# Nanobody design review: DUF1492 domain-containing protein

Target sequence: MTTKEYLSQVYLLSVRVRTKQQQAAELRNNISGVSGIDYSGIKVQVTPTPKMQDSIDRLISLEELIAQEILELEQKKEKIVNQINRLRSPLHIQILKMRYIDFLGWEKIAKQTKYSTRQIYRLHQNAIREFQERNKI

Starting nanobody, numbered sequentially along the chain: QVQLVESGGGLVQAGGSLRLSCAASGFTGRILLMAWYRQAPGKEREWVAAIFTRSGDTKYADSVKGRFTISRDNAKNTVYLQMNSLKPEDTAVYYCYVYSSEKYWGQGTQVTVSA

In silico complex, binder last:
Amino acid sequence: MTTKEYLSQVYLLSVRVRTKQQQAAELRNNISGVSGIDYSGIKVQVTPTPKMQDSIDRLISLEELIAQEILELEQKKEKIVNQINRLRSPLHIQILKMRYIDFLGWEKIAKQTKYSTRQIYRLHQNAIREFQERNKI
Amino acid sequence: QVQLVESGGGLVQAGGSLRLSCAASGFTGRILLMAWYRQAPGKEREWVAAIFTRSGDTKYADSVKGRFTISRDNAKNTVYLQMNSLKPEDTAVYYCYVYSSEKYWGQGTQVTVSA
Repeated sequence: MTTKEYLSQVYLLSVRVRTKQQQAAELRNNISGVSGIDYSGIKVQVTPTPKMQDSIDRLISLEELIAQEILELEQKKEKIVNQINRLRSPLHIQILKMRYIDFLGWEKIAKQTKYSTRQIYRLHQNAIREFQERNKI
Repeated sequence: QVQLVESGGGLVQAGGSLRLSCAASGFTGRILLMAWYRQAPGKEREWVAAIFTRSGDTKYADSVKGRFTISRDNAKNTVYLQMNSLKPEDTAVYYCYVYSSEKYWGQGTQVTVSA
């Protein structure tokens, strides 16, 4: 695993969590739509259909997975932040946090740090090298 | 209004025990995960223990396995951390953490273990 791949784990885990949160939201909407039709002011649902029960079961399973992945994400984020903080260069620390913890694009990093995009690319290469040296990754 | 109220911190001698509590209130959504973190002076915040509210499954950091026990009271939305065989390296501010669609942190409670 390359250093860039290692540092990207926070982003990848965050996307996994967000995808599951979206799926859970869709399942919640489906369950609510069946259980609470409001056009007549009368609830017509007495017993869950097999399709609704399947959605409830999937929602429960997704919520458990989301909780597990949230814990994993928090632990990975804290480990990587601490490894970044071991660097000696404050600028290298700043660049790596902006890119791999805050998920900023290179143009936004350049704008906020007042460096050119070319300078940011070079600084990132040097920051990766320092990270490798300090953490042996 | 979401509130996390921590208690049970204090000063204790090495080998002693403490029980931390965190009462969670004001949540509108289901609480999915409750956990404890700690931060010693000059050190990184680290995860200590977690409990998944539906399954009841627990997880522990290696440094506390066999000494600490996380548990909860579903009726009160309260999570506990029983800390036994305490060591000076357990000295830290302990934070309650709750996940319910968003992340929530307590104010922290000080635990000091003297030699």

All structures and binding outcomes here were computed, with no affinity measurements behind them.

## The CDR loops and the helix around target Leu71

The first variant was L32Y/F52A. In the binder, Leu32 of CDR1 rested against target Glu63, and Phe52 of CDR2 covered target Ala67, Gln68 and Leu71. The pair was predicted to be harmless, and the starting design remained the current lead. Tyr32 reached target Glu63 and Glu64, while Ala52 only grazed Leu71. The binder shifted, losing Arg30's salt bridge to target Glu63 but gaining a hydrogen bond from framework Tyr37 to target Glu74, so gains and losses may have cancelled.

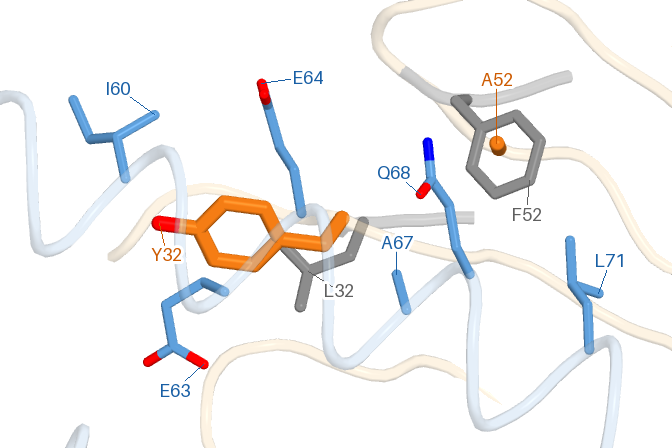
L32Y/F52A, with old side chains in gray, new ones in orange, and target residues including Glu63, Glu64 and Leu71 in blue. In every panel, a dashed line is a polar contact in that particular model; only those that persist from model to model count as bonds in the text.

L33R/K59W replaced binder Leu33 in CDR1, which lay against target Leu71, and Lys59 in CDR2, which brushed the same residue. By the model, this variant was far less likely to bind. It had no reliable placement. Burying a charge beside a leucine could have been costly, but so could the bulky tryptophan.

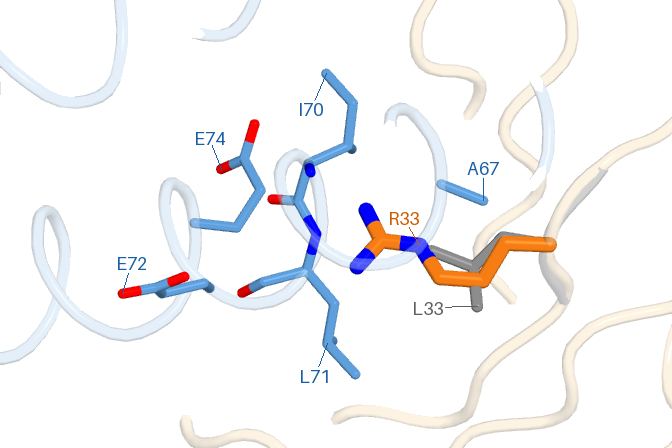
L33R laid onto the earlier design's pose, near target Ile70, Leu71 and Glu74.

L33V/Y97R shortened the same leucine and changed binder Tyr97 in CDR3, which scarcely met target Ile70 and Glu74. The calculation strongly disfavored it. With no trustworthy pose, lost hydrophobic contact and a poorly accommodated arginine were only possible explanations.

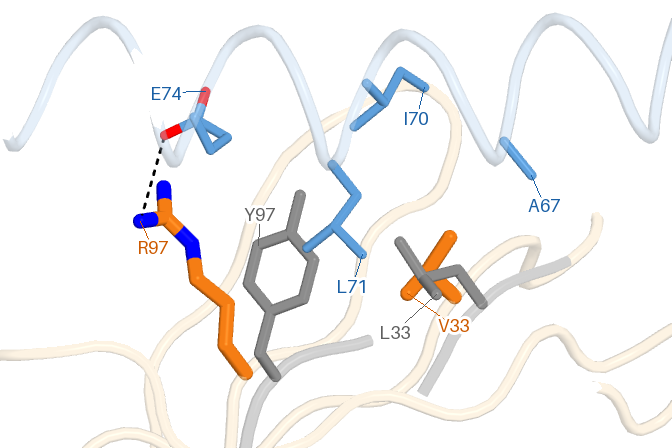
L33V/Y97R beside target Ala67, Ile70, Leu71 and Glu74.

L33Y alone put an aromatic ring where binder Leu33 met target Leu71. The variant was expected to be a much weaker binder. Tyr33 touched target Ala67, Ile70 and Leu71, a wider footprint that did not explain the result. The ring may have fitted poorly with this pose and these neighbors.

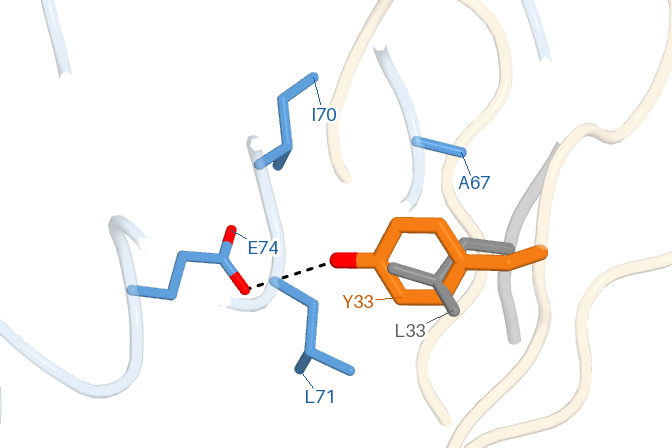
L33Y with target Ala67, Ile70, Leu71 and Glu74.

S55E changed a CDR2 serine that lay just within reach of target Glu64. The swap was predicted to be very harmful. No dependable complex emerged, though repulsion between the two glutamates was a plausible cause.

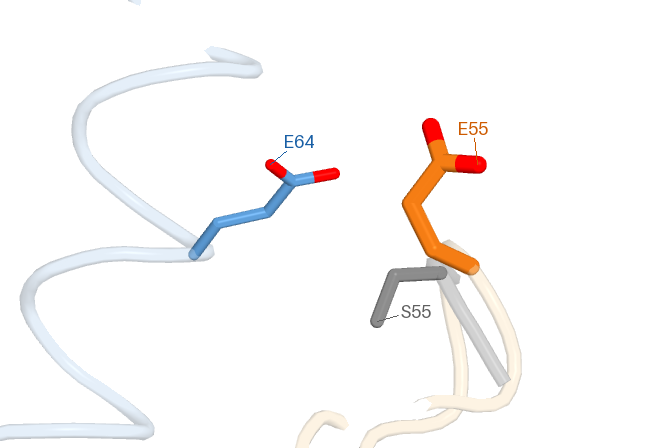
S55E overlaid on the earlier design's pose, next to target Glu64.

## CDR3 near target Gln21, and CDR2 near target Ala67

Y99S removed a CDR3 tyrosine that hydrogen-bonded to target Gln21 and leaned on Ile66 and Ile70. Binding became far less likely, by the model. The variant could not be placed with confidence, probably because serine was too short to cover the isoleucines or reach the glutamine.

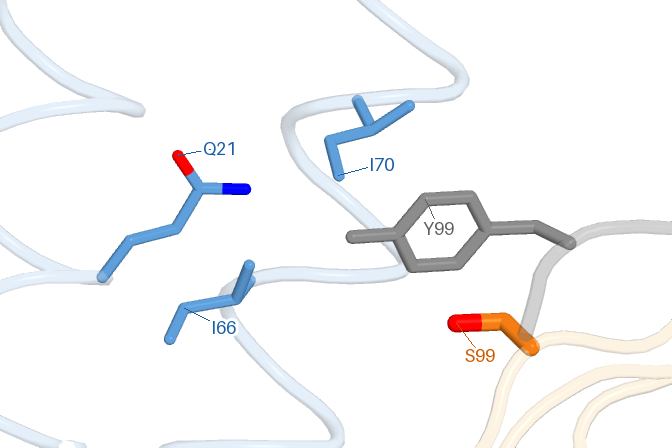
Y99S with target Gln21, Ile66 and Ile70.

F52V/R54S trimmed two CDR2 residues: Phe52, over target Ala67, Gln68 and Leu71, and Arg54, which touched target Ile60 and formed a salt bridge with Glu64. The calculation had no real preference, so the current lead stayed. Val52 kept the Ala67 contact, and Ser54 hardly reached Glu64. In a shifted pose, binder Tyr37 and Trp47 engaged target Glu74 while Lys103 lost its salt bridge there. The framework contacts may have made up for the smaller loop residues.

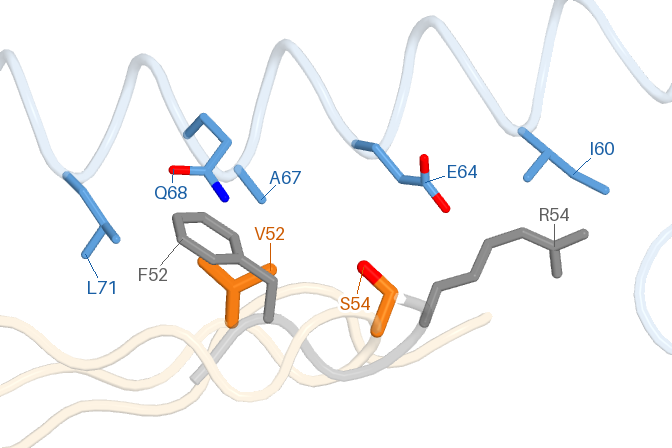
F52V/R54S facing target Ile60, Glu64, Ala67, Gln68 and Leu71.

F52V/S101V combined the same trimming of Phe52 with a swap at CDR3 Ser101, which only skimmed target Gln21. The variant was expected to be a stronger binder and became the current lead, carrying both swaps forward. Val52 sat on target Ala67, and Val101 met target Arg28. The pose shifted, again bringing binder Tyr37 into a hydrogen bond with target Glu74 and breaking the Lys103 salt bridge. The Arg28 contact and the new seating could both have helped, since neither swap was tried alone.

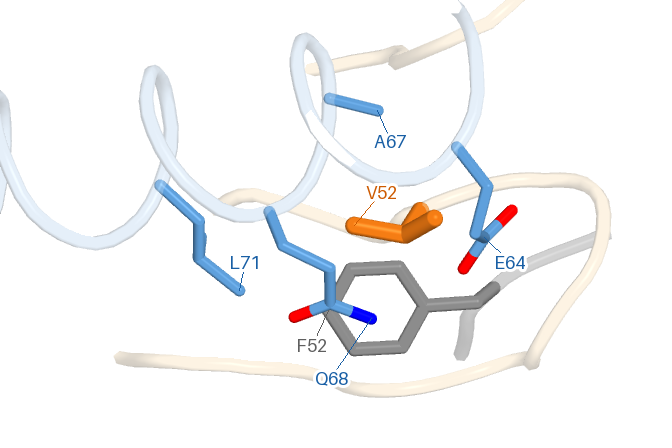
F52V among target Glu64, Ala67, Gln68 and Leu71.

## CDR1 and CDR2 around target Glu63, Glu64 and Gln68

L32W/R54F put aromatic rings at binder Leu32, which touched target Glu63, and Arg54, which now lay against target Glu64. The pair was heavily disfavored by the calculation relative to the current lead. The binder moved, with Trp32 on target Gln21, Ile66 and Ile70, and Phe54 on Glu63. Hydrogen bonds from binder Ser55 and Asp57 to target Gln68 disappeared, as did Tyr99's to target Gln21. The rings seemed to find new packing at the expense of these polar anchors.

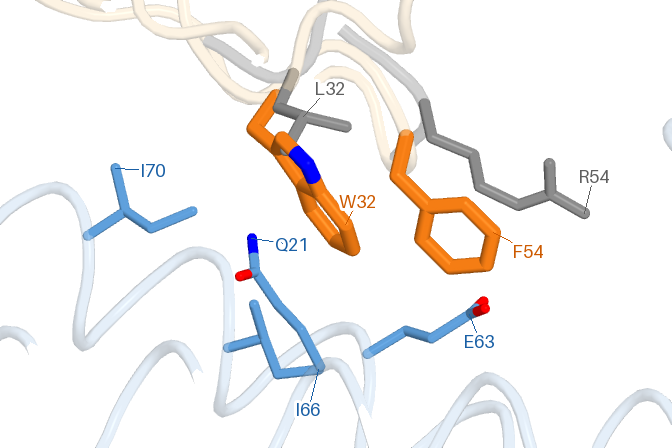
L32W/R54F, with the old binder laid onto the new pose, near target Gln21, Glu63, Ile66 and Ile70.

S55L replaced the binder serine that now hydrogen-bonded to target Gln68. A much weaker binder was expected. Leu55 made only glancing contact with Gln68, and framework Trp47 came away from target Glu78. A leucine side chain cannot form hydrogen bonds, which suggested that this site suited a small, neutral, polar residue.

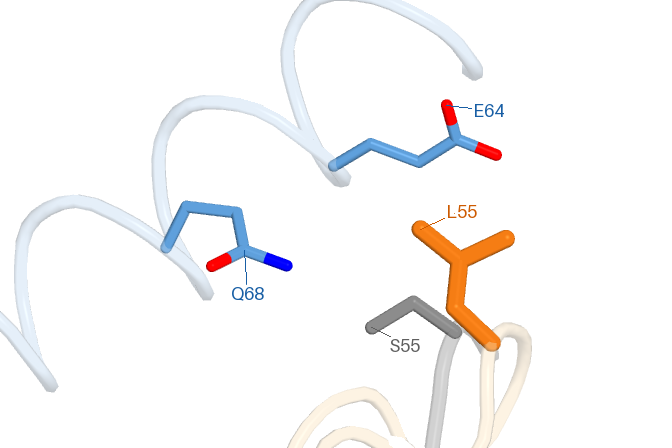
S55L beside target Glu64 and Gln68.

L32K introduced a positive charge where binder Leu32 rested on target Glu63. The model rated the variant far less likely to bind. It gave no reliable pose, despite the apparent charge match. Leucine may have been packing against the glutamate's carbon chain or supporting its own loop, roles that a flexible lysine could fill poorly.

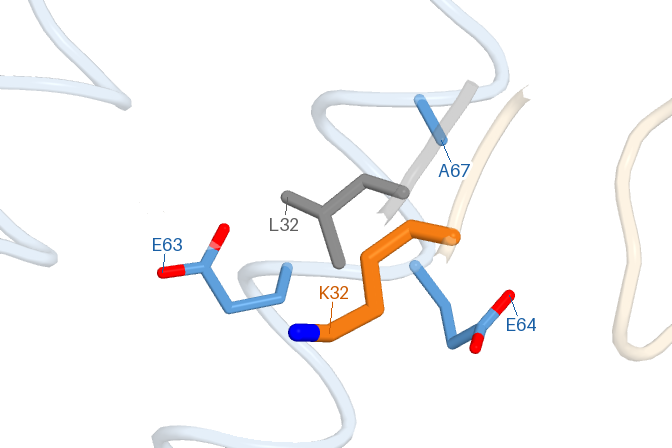
L32K near target Glu63, Glu64 and Ala67.

A50L/R54T enlarged CDR2 Ala50, which grazed target Leu71, and shortened Arg54, which contacted target Glu64. Together the swaps were predicted to be very harmful. The binder's position was left uncertain, so crowding at position 50 could not be separated from lost reach at 54.

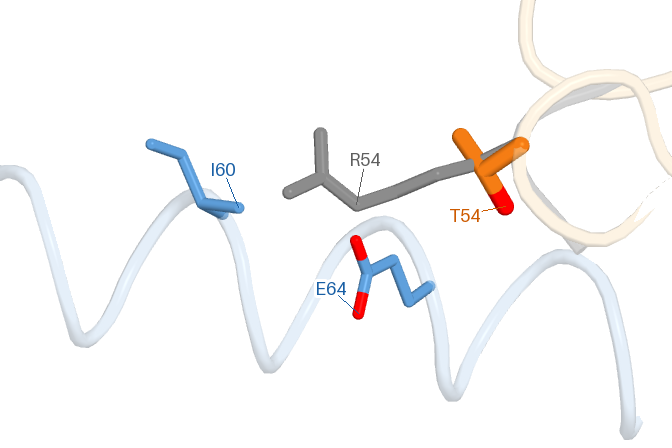
R54T with target Ile60 and Glu64.

R30L exchanged the CDR1 arginine that formed a salt bridge with target Glu63. The calculation disfavored it. Leu30 scarcely reached Glu63, and the missing charge pair was the likely cost in this pose.

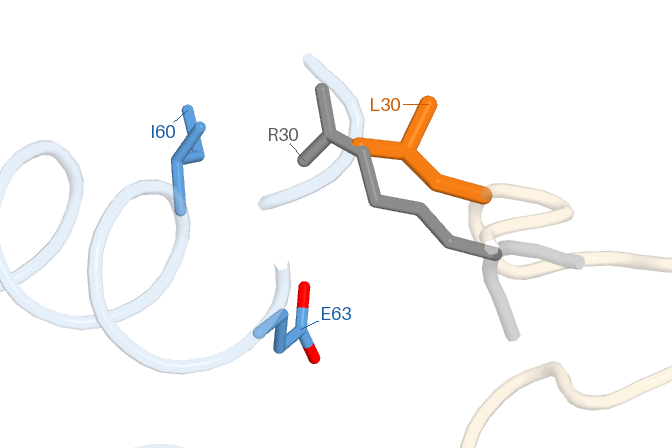
R30L next to target Ile60 and Glu63.

A50V added modest bulk to binder Ala50, at the fringe of target Leu71. This variant was expected to bind much more weakly. Val50 and Val52 both pressed on Leu71, but binder Ser55 lost its hydrogen bond to target Gln68, and binder Tyr37 and Lys59 lost packing on target Glu74 and Gln75, respectively. The branched side chain may have acted as a wedge, gaining local contact while loosening its surroundings.

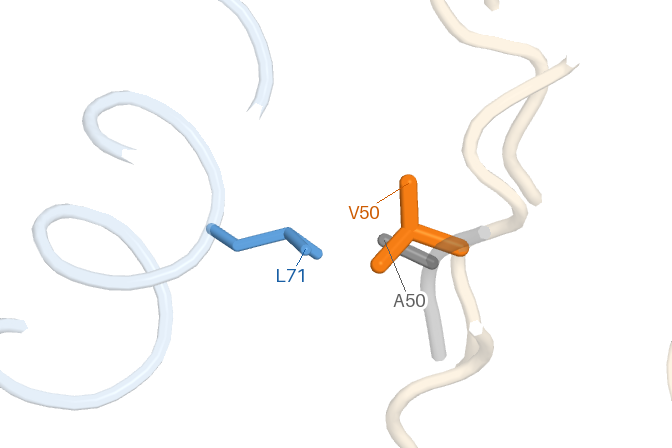
A50V and target Leu71.

R30L/R54S removed two binder arginines, the first paired with target Glu63 and the second lying against Glu64. By the model, binding was far less likely, and no dependable pose was found. The drop exceeded that for R30L alone, although R54S had been tolerated alongside F52V. Perhaps this acidic patch needed at least one positive partner.

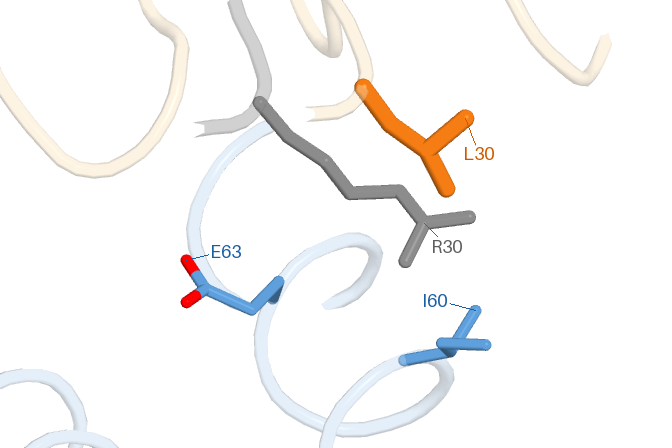
The R30L swap of this pair, with target Ile60 and Glu63.

## CDR1 and CDR3 around target Ile70

L33Y was next made in the current lead, where binder Leu33 lay against target Ile70. The swap was predicted to be helpful and was carried forward in a new current lead. Tyr33 spanned target Ile70 and Leu71, and binder Val52 also reached Leu71, though Tyr37 lost packing on target Glu74. The same swap had been strongly disfavored in the starting design, which differed only by F52V/S101V. The smaller residue at 52, or the shifted pose, probably made room for the ring.

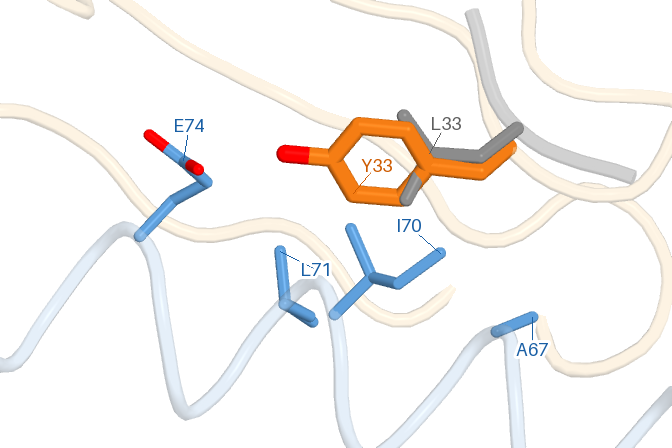
L33Y beside target Ala67, Ile70, Leu71 and Glu74.

R30Q/Y99F changed binder Arg30, the salt-bridge partner of target Glu63, and Tyr99, which hydrogen-bonded to target Gln21 and lay across Gln21, Ile66 and Ile70. The result was expected to be a weaker binder. Gln30 only brushed target Ser40 and Glu63, Phe99 kept the packing without the hydrogen bond, and binder Arg54 left target Glu64. Either lost polar interaction could have contributed.

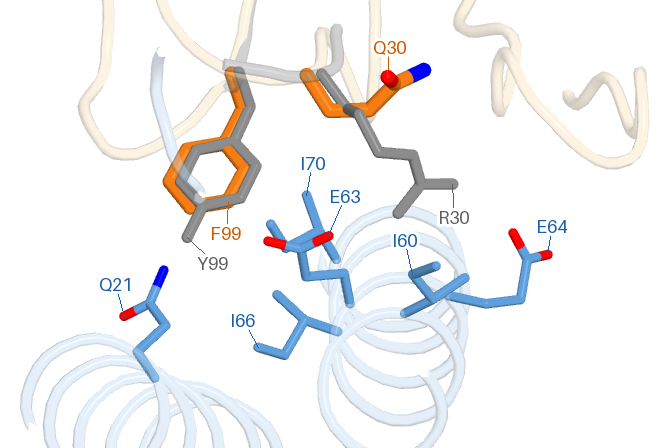
R30Q/Y99F with target residues including Gln21, Glu63, Ile66 and Ile70.

L32P/Y99F removed the same Gln21-bonding hydroxyl and put proline at binder Leu32, against target Glu63. The calculation strongly disfavored the pair. Pro32 and Phe99 kept their packing partners, but the hydrogen bond was gone. Binder Trp47 and Ala61 left target Glu78 and Val52 left target Leu71, while Tyr33 and Tyr37 gained some contact. Proline may have strained CDR1, although its share of the loss was not isolated.

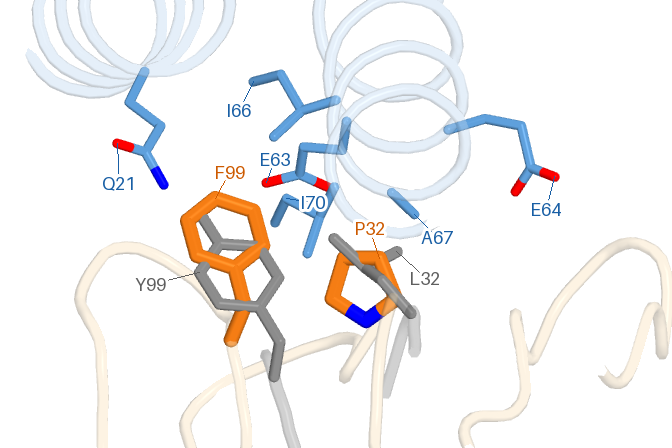
L32P/Y99F with target residues including Gln21, Glu63, Ile66 and Ile70.

## The whole interface

The best design overall carried L33Y/F52V/S101V. By the model, it was far more likely to bind than the starting nanobody, and its interface was predicted with confidence.

Final sequence: QVQLVESGGGLVQAGGSLRLSCAASGFTGRILYMAWYRQAPGKEREWVAAIVTRSGDTKYADSVKGRFTISRDNAKNTVYLQMNSLKPEDTAVYYCYVYSVEKYWGQGTQVTVSA

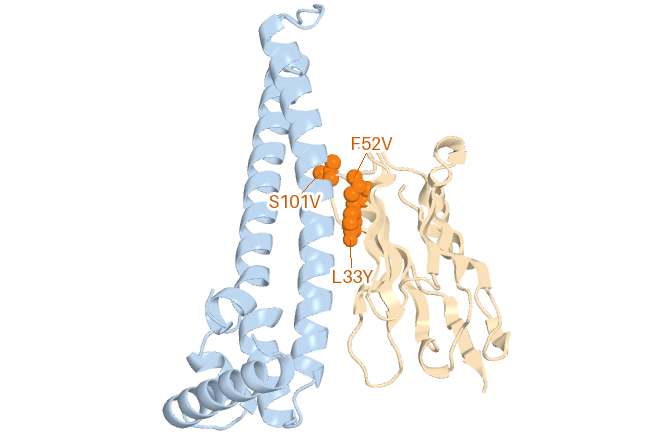
The final complex, with the target in pale blue, the binder in pale orange and the L33Y/F52V/S101V side chains as orange spheres.

The predictions favored a binder that covered the target's hydrophobic strip of Ile66, Ala67, Ile70 and Leu71 with side chains of matching size. Binder Tyr99 and Tyr33 supplied the rings, and Val52 filled in compactly, while Val101 reached target Arg28. Tyrosine at 33 was favored only with both valines present.

Around that strip, the preferred design kept specific polar partners: binder Arg30 with target Glu63, Ser55 and Asp57 with target Gln68, Lys59 with target Gln75, and Tyr99 with target Gln21. Binder Leu32 and Arg54 lay along the target's acidic Glu63 and Glu64. The framework also took part, with Tyr37 hydrogen-bonded to target Glu74, Trp47 across target Glu74, Gln75 and Glu78, and Glu44 paired with target Lys97.

The predictions argued against enlarging binder Ala50, putting glutamate or leucine at 55, placing lysine at 32, shrinking Tyr99 or removing the charge at 30. Tryptophan or proline at 32 and phenylalanine at 99 were also disfavored, though tried only in pairs. In the later pose, added packing was favored only when the hydrogen bonds to target Gln21 and Gln68 survived.